Side chains at the interface of a minibinder and a HAD family hydrolase

Let's begin with a tryptophan. It sits on a helix of our target, a HAD family hydrolase from Bacillales, and phenylalanines from the first and fourth helices of a 66-residue minibinder gather around its broad ring.

Here is the target: MKAVVFDFDGTMLDTENLWYTETMNYLKETYDIDLPDEIYQQIIGTSEEPIIRYMMEATNGAFDKEAFLTTVAEACHLGQQSLGFRDGFKEFFEQVKANDFKIGLATSSGFDWIEPTLDRLGILADFETIQTADHVDEIKPHPALYLQAVEALGVKPEEAIAIEDSKNGALSAMQAGLKVYIVPNEATKNITFPKEATVVSSFAEINLK

And here is the starting binder: MSFAQLFVSYFLEYLEKKYPELYEVYLKSKEKGDFNDFTKEMAKEKDNPEFSPLYHFYLKFSDLFQ

The predicted pose of the binder on its target:
Amino acid sequence: MKAVVFDFDGTMLDTENLWYTETMNYLKETYDIDLPDEIYQQIIGTSEEPIIRYMMEATNGAFDKEAFLTTVAEACHLGQQSLGFRDGFKEFFEQVKANDFKIGLATSSGFDWIEPTLDRLGILADFETIQTADHVDEIKPHPALYLQAVEALGVKPEEAIAIEDSKNGALSAMQAGLKVYIVPNEATKNITFPKEATVVSSFAEINLK
Amino acid sequence: MSFAQLFVSYFLEYLEKKYPELYEVYLKSKEKGDFNDFTKEMAKEKDNPEFSPLYHFYLKFSDLFQ
């Protein structure tokens, strides 16, 4: 293998913890409610019904779902600027650099969305190519982002590894002909991934050879 | 179920209420099993400040809509 092409959202950043934290902040600030850990654990394990029922009861029917969605989405949009790496990602990224792989990025997000975060995290200059929504007509699961990344790196698709967290991302990389590793997160861990992709539980399980 | 999964249902209710033409594209995409048209229509609102956070939520968690 000669190259590694990284996904951005959900692969590099601890996005699920951001949504949890901003939700808990919103409920505390708006309703003065500390959501019980057992209600949160029920969402993770089973369904969203327990949180809806809990909030409607605790607010005497005053819970505003639209305000909840839009306020938390805005808070997460802003809070992404302060996110750190997912556990194990930085160590894996340094291993990729130490083994002289060509390094690319393929994201369905726009460049202006990701550039400030990559710069803040100190890895912007490590990407030989950055393929974004601005560079393609069709984002993931279309293969264009990954095809353009490997072309810009000057490698064959079969000589490159894709690092993904999602089904759409895995399909995109597979259709481009890359070898695919999936590191699921809390949002994607229960999704059925393509058989040809290698699903791992951590970045440390990824074999670069 | 992830914490993000909770927001998918709220997102779709919001979309049906506030962006009914876009919601119709979602329903057609779900019937087809192909979300490329929905993603393109969502992208038309990416610079709308009210919608931009929801657009980026969609890009990040698009698997959960499918």

That tryptophan is the target's W19. Every structure we discuss is computed, and every verdict on binding is a prediction, with nothing measured. We compare each variant with the parent, meaning the best design so far, and the mutations are always in the binder.

1. We start with M1W, in the loop at the binder's N-terminus. Binding-wise, this variant is predicted to be about unchanged. The methionine lies against the target's S47 and E48, while the tryptophan rests on I43, I44, T46 and S47. Both make a backbone-to-backbone hydrogen bond with target I44. That bond needs no particular side chain, which may explain the tolerance. We keep the parent.

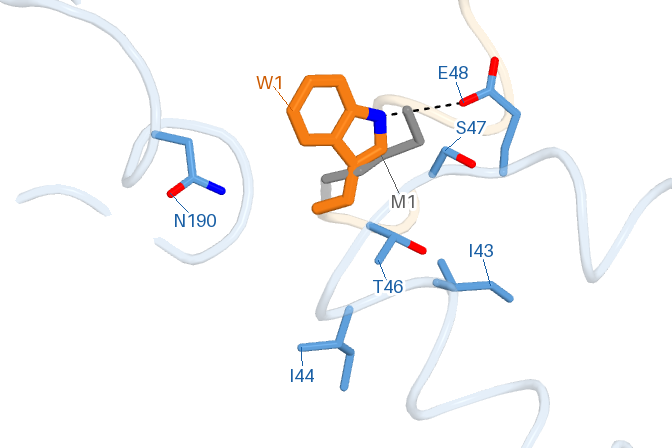
M1W beside target I43, I44, T46, S47 and E48, with the old side chain in gray, the new one in orange and the target's residues in blue. These views use one predicted model apiece and draw its polar contacts as dashes; the discussion ignores those that don't recur across predictions.

2. Now take F57W, on the binder's fourth helix. What this does to predicted binding is reduce it sharply. In the parent, F57 sits against the target's W19. The variant cannot be placed on the target with confidence, so we have no new contacts to read. My inference is that the larger ring system is too much for the space beside W19. F57 stays.

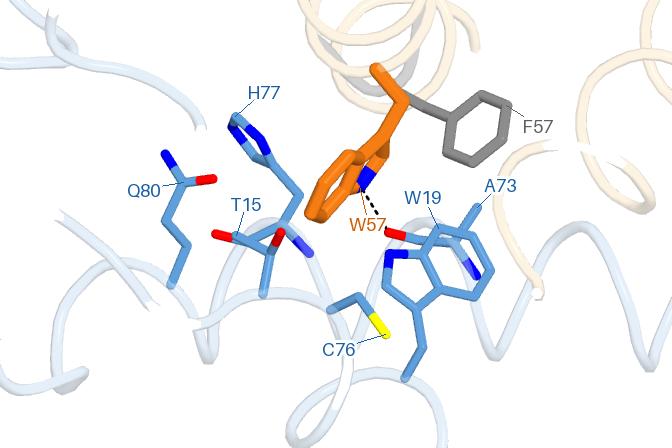
F57W among target T15, W19, A73, C76, H77 and Q80.

3. At the same position, F57I makes the design a poorer predicted binder, though the drop is smaller than with tryptophan. Again there is no reliable bound arrangement. Isoleucine is hydrophobic, but it is shorter, branched and has no flat face to offer the target's W19. Taken together, the two replacements suggest that this spot selects for the size and shape of phenylalanine, which we retain.

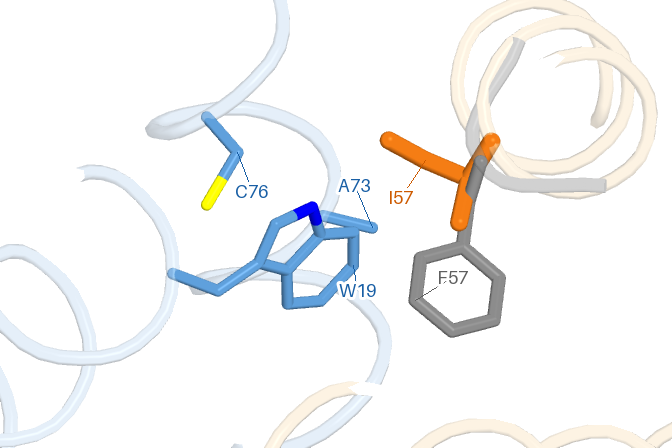
F57I with target W19, A73 and C76.

4. With S62Q, further along the fourth helix, the binder is expected to hold the target much as before. The serine donates or accepts a hydrogen bond at the target's N168, whereas the longer glutamine only brushes S108, K140 and N168. Apparently that bond is worth little, perhaps because water can satisfy the same polar groups. The parent stands.

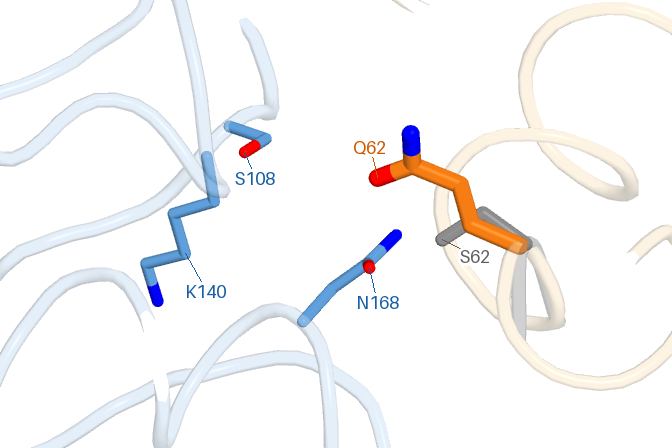
S62Q near target S108, K140 and N168.

5. Put P53K into the early part of that helix, and we likely have a far poorer binder, by the prediction. Proline's compact ring nestles against A73, E74 and H77 on a target helix. With lysine, no dependable complex emerges. A long, charged chain may be hard to accommodate where the two proteins approach so closely, even with the target's acidic E74 nearby. We stay with proline.

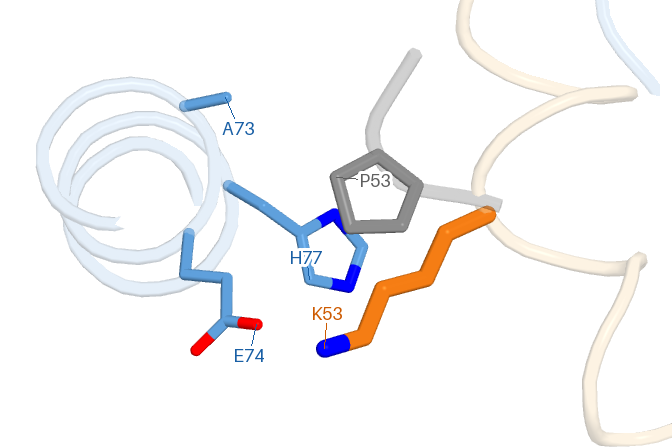
P53K facing target A73, E74 and H77.

6. Next door, the S52L variant is predicted to keep roughly the parent's affinity. Serine grazes the target's H77, and leucine makes fuller contact with it. Elsewhere, binder F11 meets target L69, and binder H56 and D63 gain hydrogen bonds to target H77 and N168. However, binder K40 and L59 stop resting against target E138 and S108. The gains and losses may simply cancel, and the mutation is not carried forward.

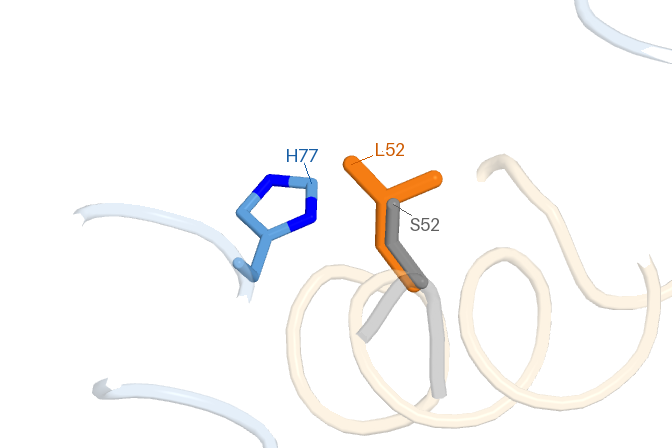
S52L alongside target H77.

7. Over on the first helix we have F7W, and its computed binding is impaired. F7 occupies a hydrophobic patch formed by the target's W19, F68, L69 and V72. The variant's position on the target is uncertain, but crowding is a plausible cause. As at binder position 57, a phenylalanine next to the target's tryptophan seems to have little room to grow. F7 remains.

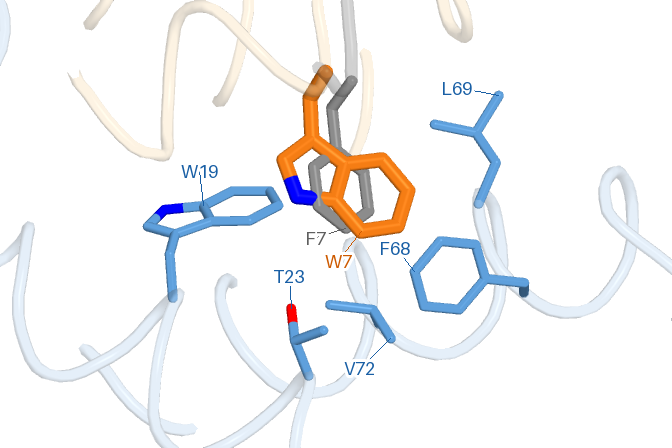
F7W amid target W19, T23, F68, L69 and V72.

8. What K60R, on the fourth helix, does to modelled binding is essentially nothing. Lysine touches the target's D9 and T15 and hydrogen-bonds to Q80. Arginine lies against the target's D9 and G10, hydrogen-bonds to T15 and forms a salt bridge with D165, while binder K40 and L59 lose their packing against target E138 and S108. So a new salt bridge need not bring a net benefit, possibly because pairing charges means stripping water from them. The parent is unchanged.

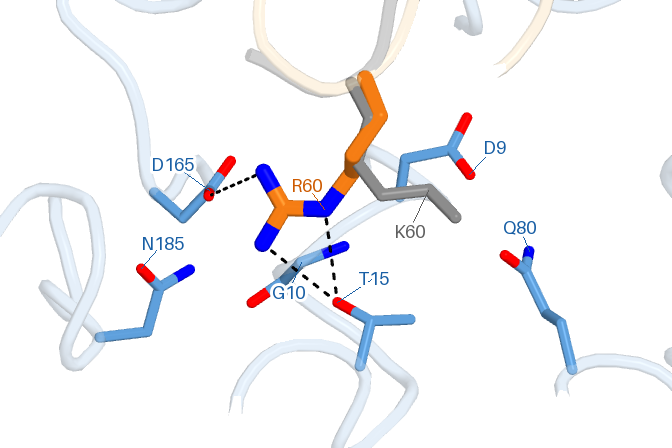
K60R with target D9, G10, T15, Q80 and D165.

9. F3I, at the start of the first helix, makes the design a better predicted binder. Phenylalanine contacts the target's W19, Y20, T23, M24, Y40 and I43. Isoleucine gives up M24 and I43, keeps the rest, and adds a hydrogen bond from its backbone to target E16. The smaller side chain may let the end of the helix settle where its backbone can reach that glutamate. This variant becomes the parent.

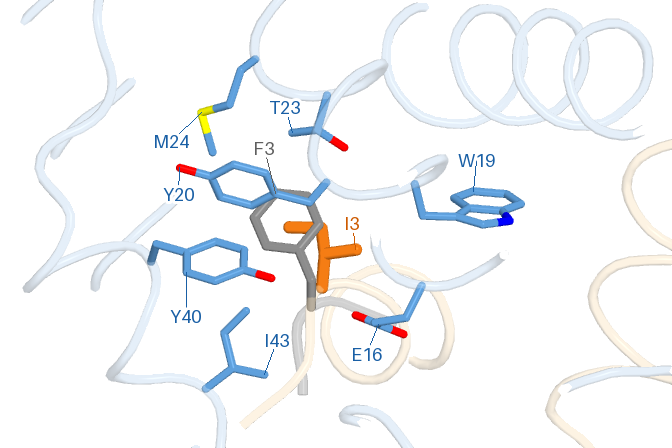
F3I surrounded by target E16, W19, Y20, T23, M24, Y40 and I43.

10. Once I3N is introduced, the binder is expected to hold the target far more loosely. We cannot say where the asparagine sits, because the complex is no longer confidently modelled. It is close to isoleucine in size, but would present a polar amide to the target's aromatic W19, Y20 and Y40. A smaller residue here seems to help only if it remains hydrophobic. We keep I3.

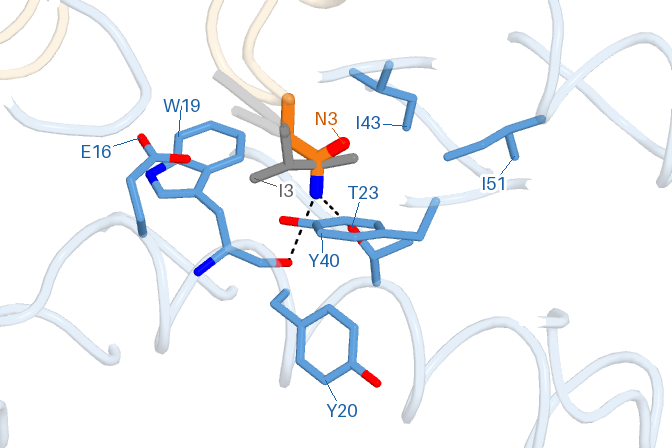
I3N with target E16, W19, Y20, T23 and Y40.

11. Now E13R, also on the first helix: the prediction is a much poorer binder than the parent. Glutamate forms a salt bridge with the target's K65, and the arginine variant yields no trustworthy bound structure. Reversing the charge would turn attraction to that lysine into repulsion, which is the simplest reading. E13 is retained.

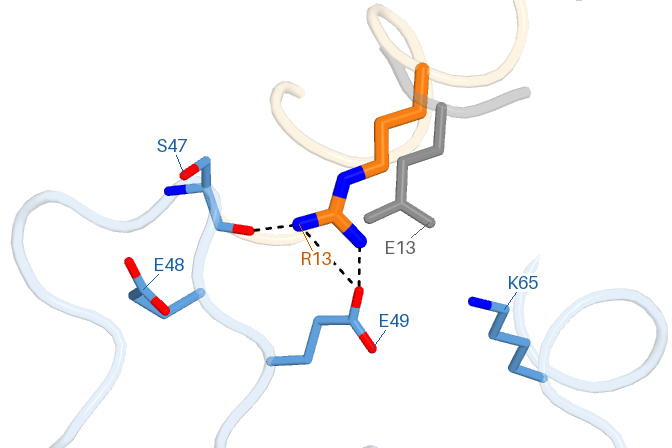
E13R near target S47, E48, E49 and K65.

12. Back on the fourth helix, the H56I variant is predicted to lose a great deal of affinity. Histidine lies against the rings of the target's H77 and W113. With isoleucine the binding geometry is unresolved, so we can only infer that a flat, polar ring suits these neighbours much better than a branched aliphatic group. The histidine stays.

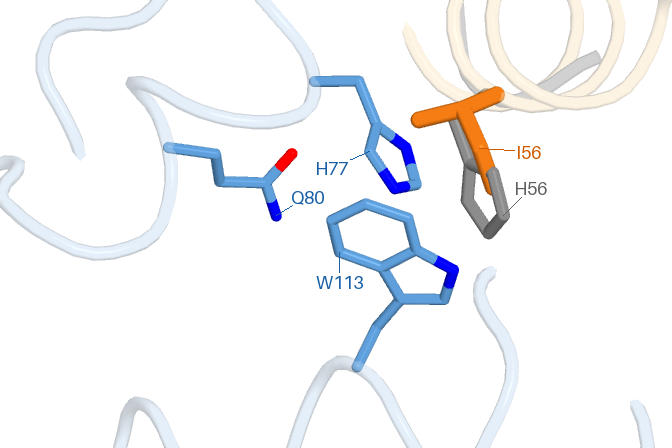
H56I beside target H77, Q80 and W113.

13. L64V sits near the end of that helix, and in binding terms it is predicted to be impaired. Leucine makes only glancing contact with the target's A187 and I191, and the shorter valine has no persistent contact at all. Such light contacts hardly explain the loss. Valine's lower preference for helices may contribute. We keep leucine.

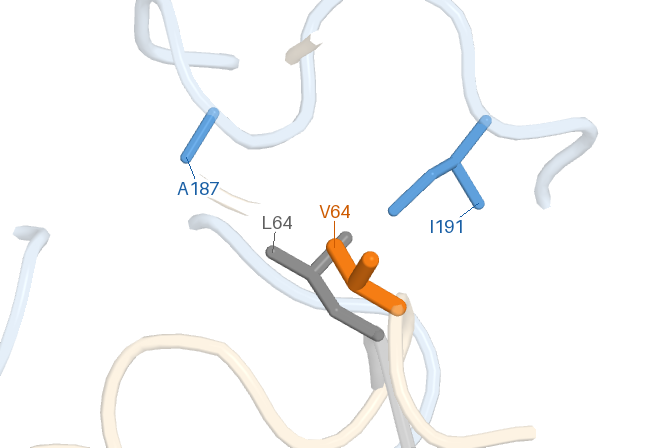
L64V with target A187 and I191.

14. Consider K60N. Its effect on computed binding is to improve it. In the current parent, lysine touches target T15 and hydrogen-bonds to Q80. Asparagine drops that bond and fits against the target's D9 and T15. Binder F61 also reaches T15, and binder Q66 gains a hydrogen bond to target N168, while binder M1 loses its packing against target I44. Since arginine makes little difference here, a short, neutral side chain may seat the helix better than either long, positive one. K60N joins F3I in the parent.

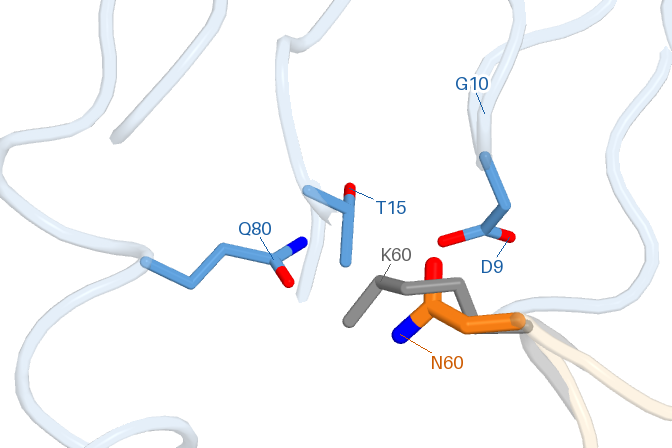
K60N among target D9, G10, T15 and Q80.

15. Relative to that parent, Y10L in the first helix makes a better predicted binder. Tyrosine contacts the target's I52, K65, F68 and L69, and leucine keeps all but I52. Nearby, binder M1 regains target I44, the backbone of binder A4 hydrogen-bonds to target E16, and binder S9 meets target E48. The salt bridge from binder K17 to target E66 goes, as does the packing of binder K40 against target E138. Trimming the ring plausibly lets the start of the helix fit more closely. We carry Y10L forward.

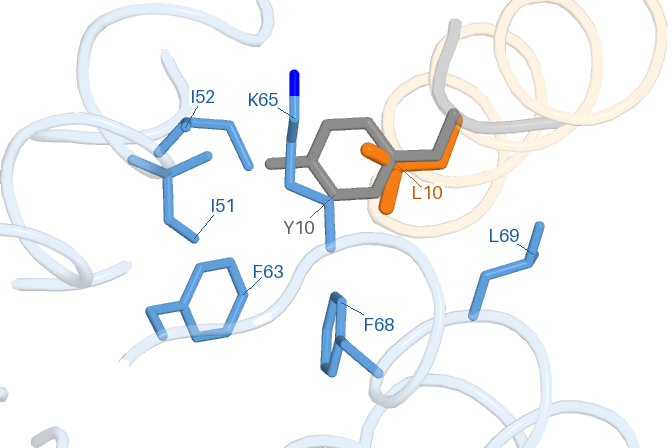
Y10L against target I51, I52, K65, F68 and L69.

That leaves F3I/Y10L/K60N as the best design of the series. Its interface is confidently modelled, and its predicted binding is far better than that of the starting binder.

Here is its sequence: MSIAQLFVSLFLEYLEKKYPELYEVYLKSKEKGDFNDFTKEMAKEKDNPEFSPLYHFYLNFSDLFQ

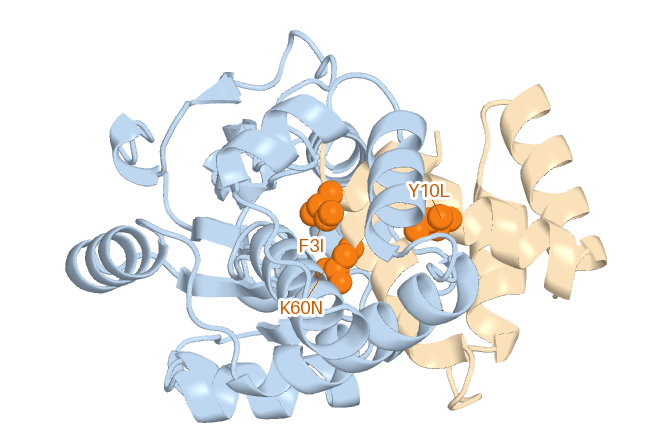
The whole complex, with the target in pale blue, the binder in pale orange and the F3I/Y10L/K60N side chains as orange spheres.

So what does this target want? On the binder's first helix, the predictions favor medium-sized aliphatic residues at positions 3 and 10: isoleucine against the target's W19, Y20 and Y40, and leucine against its F68 and L69. Between them they favor phenylalanine at binder position 7, and further along, glutamate at 13 opposite target K65. On the fourth helix, they favor compact P53, the ring of H56 against target H77 and W113, F57 against target W19, a short, neutral asparagine at 60, and leucine over valine at 64. Binder positions 1, 52 and 62 tolerate the replacements tried, without a clear gain.

What the predictions disfavor is tryptophan at binder position 7 or 57, isoleucine in place of the ring at 56 or 57, a polar residue at 3, and a long, positive side chain at 13 or 53. Around the target's W19, they reward hydrophobic side chains that fit, and none of the larger ones tried there helps.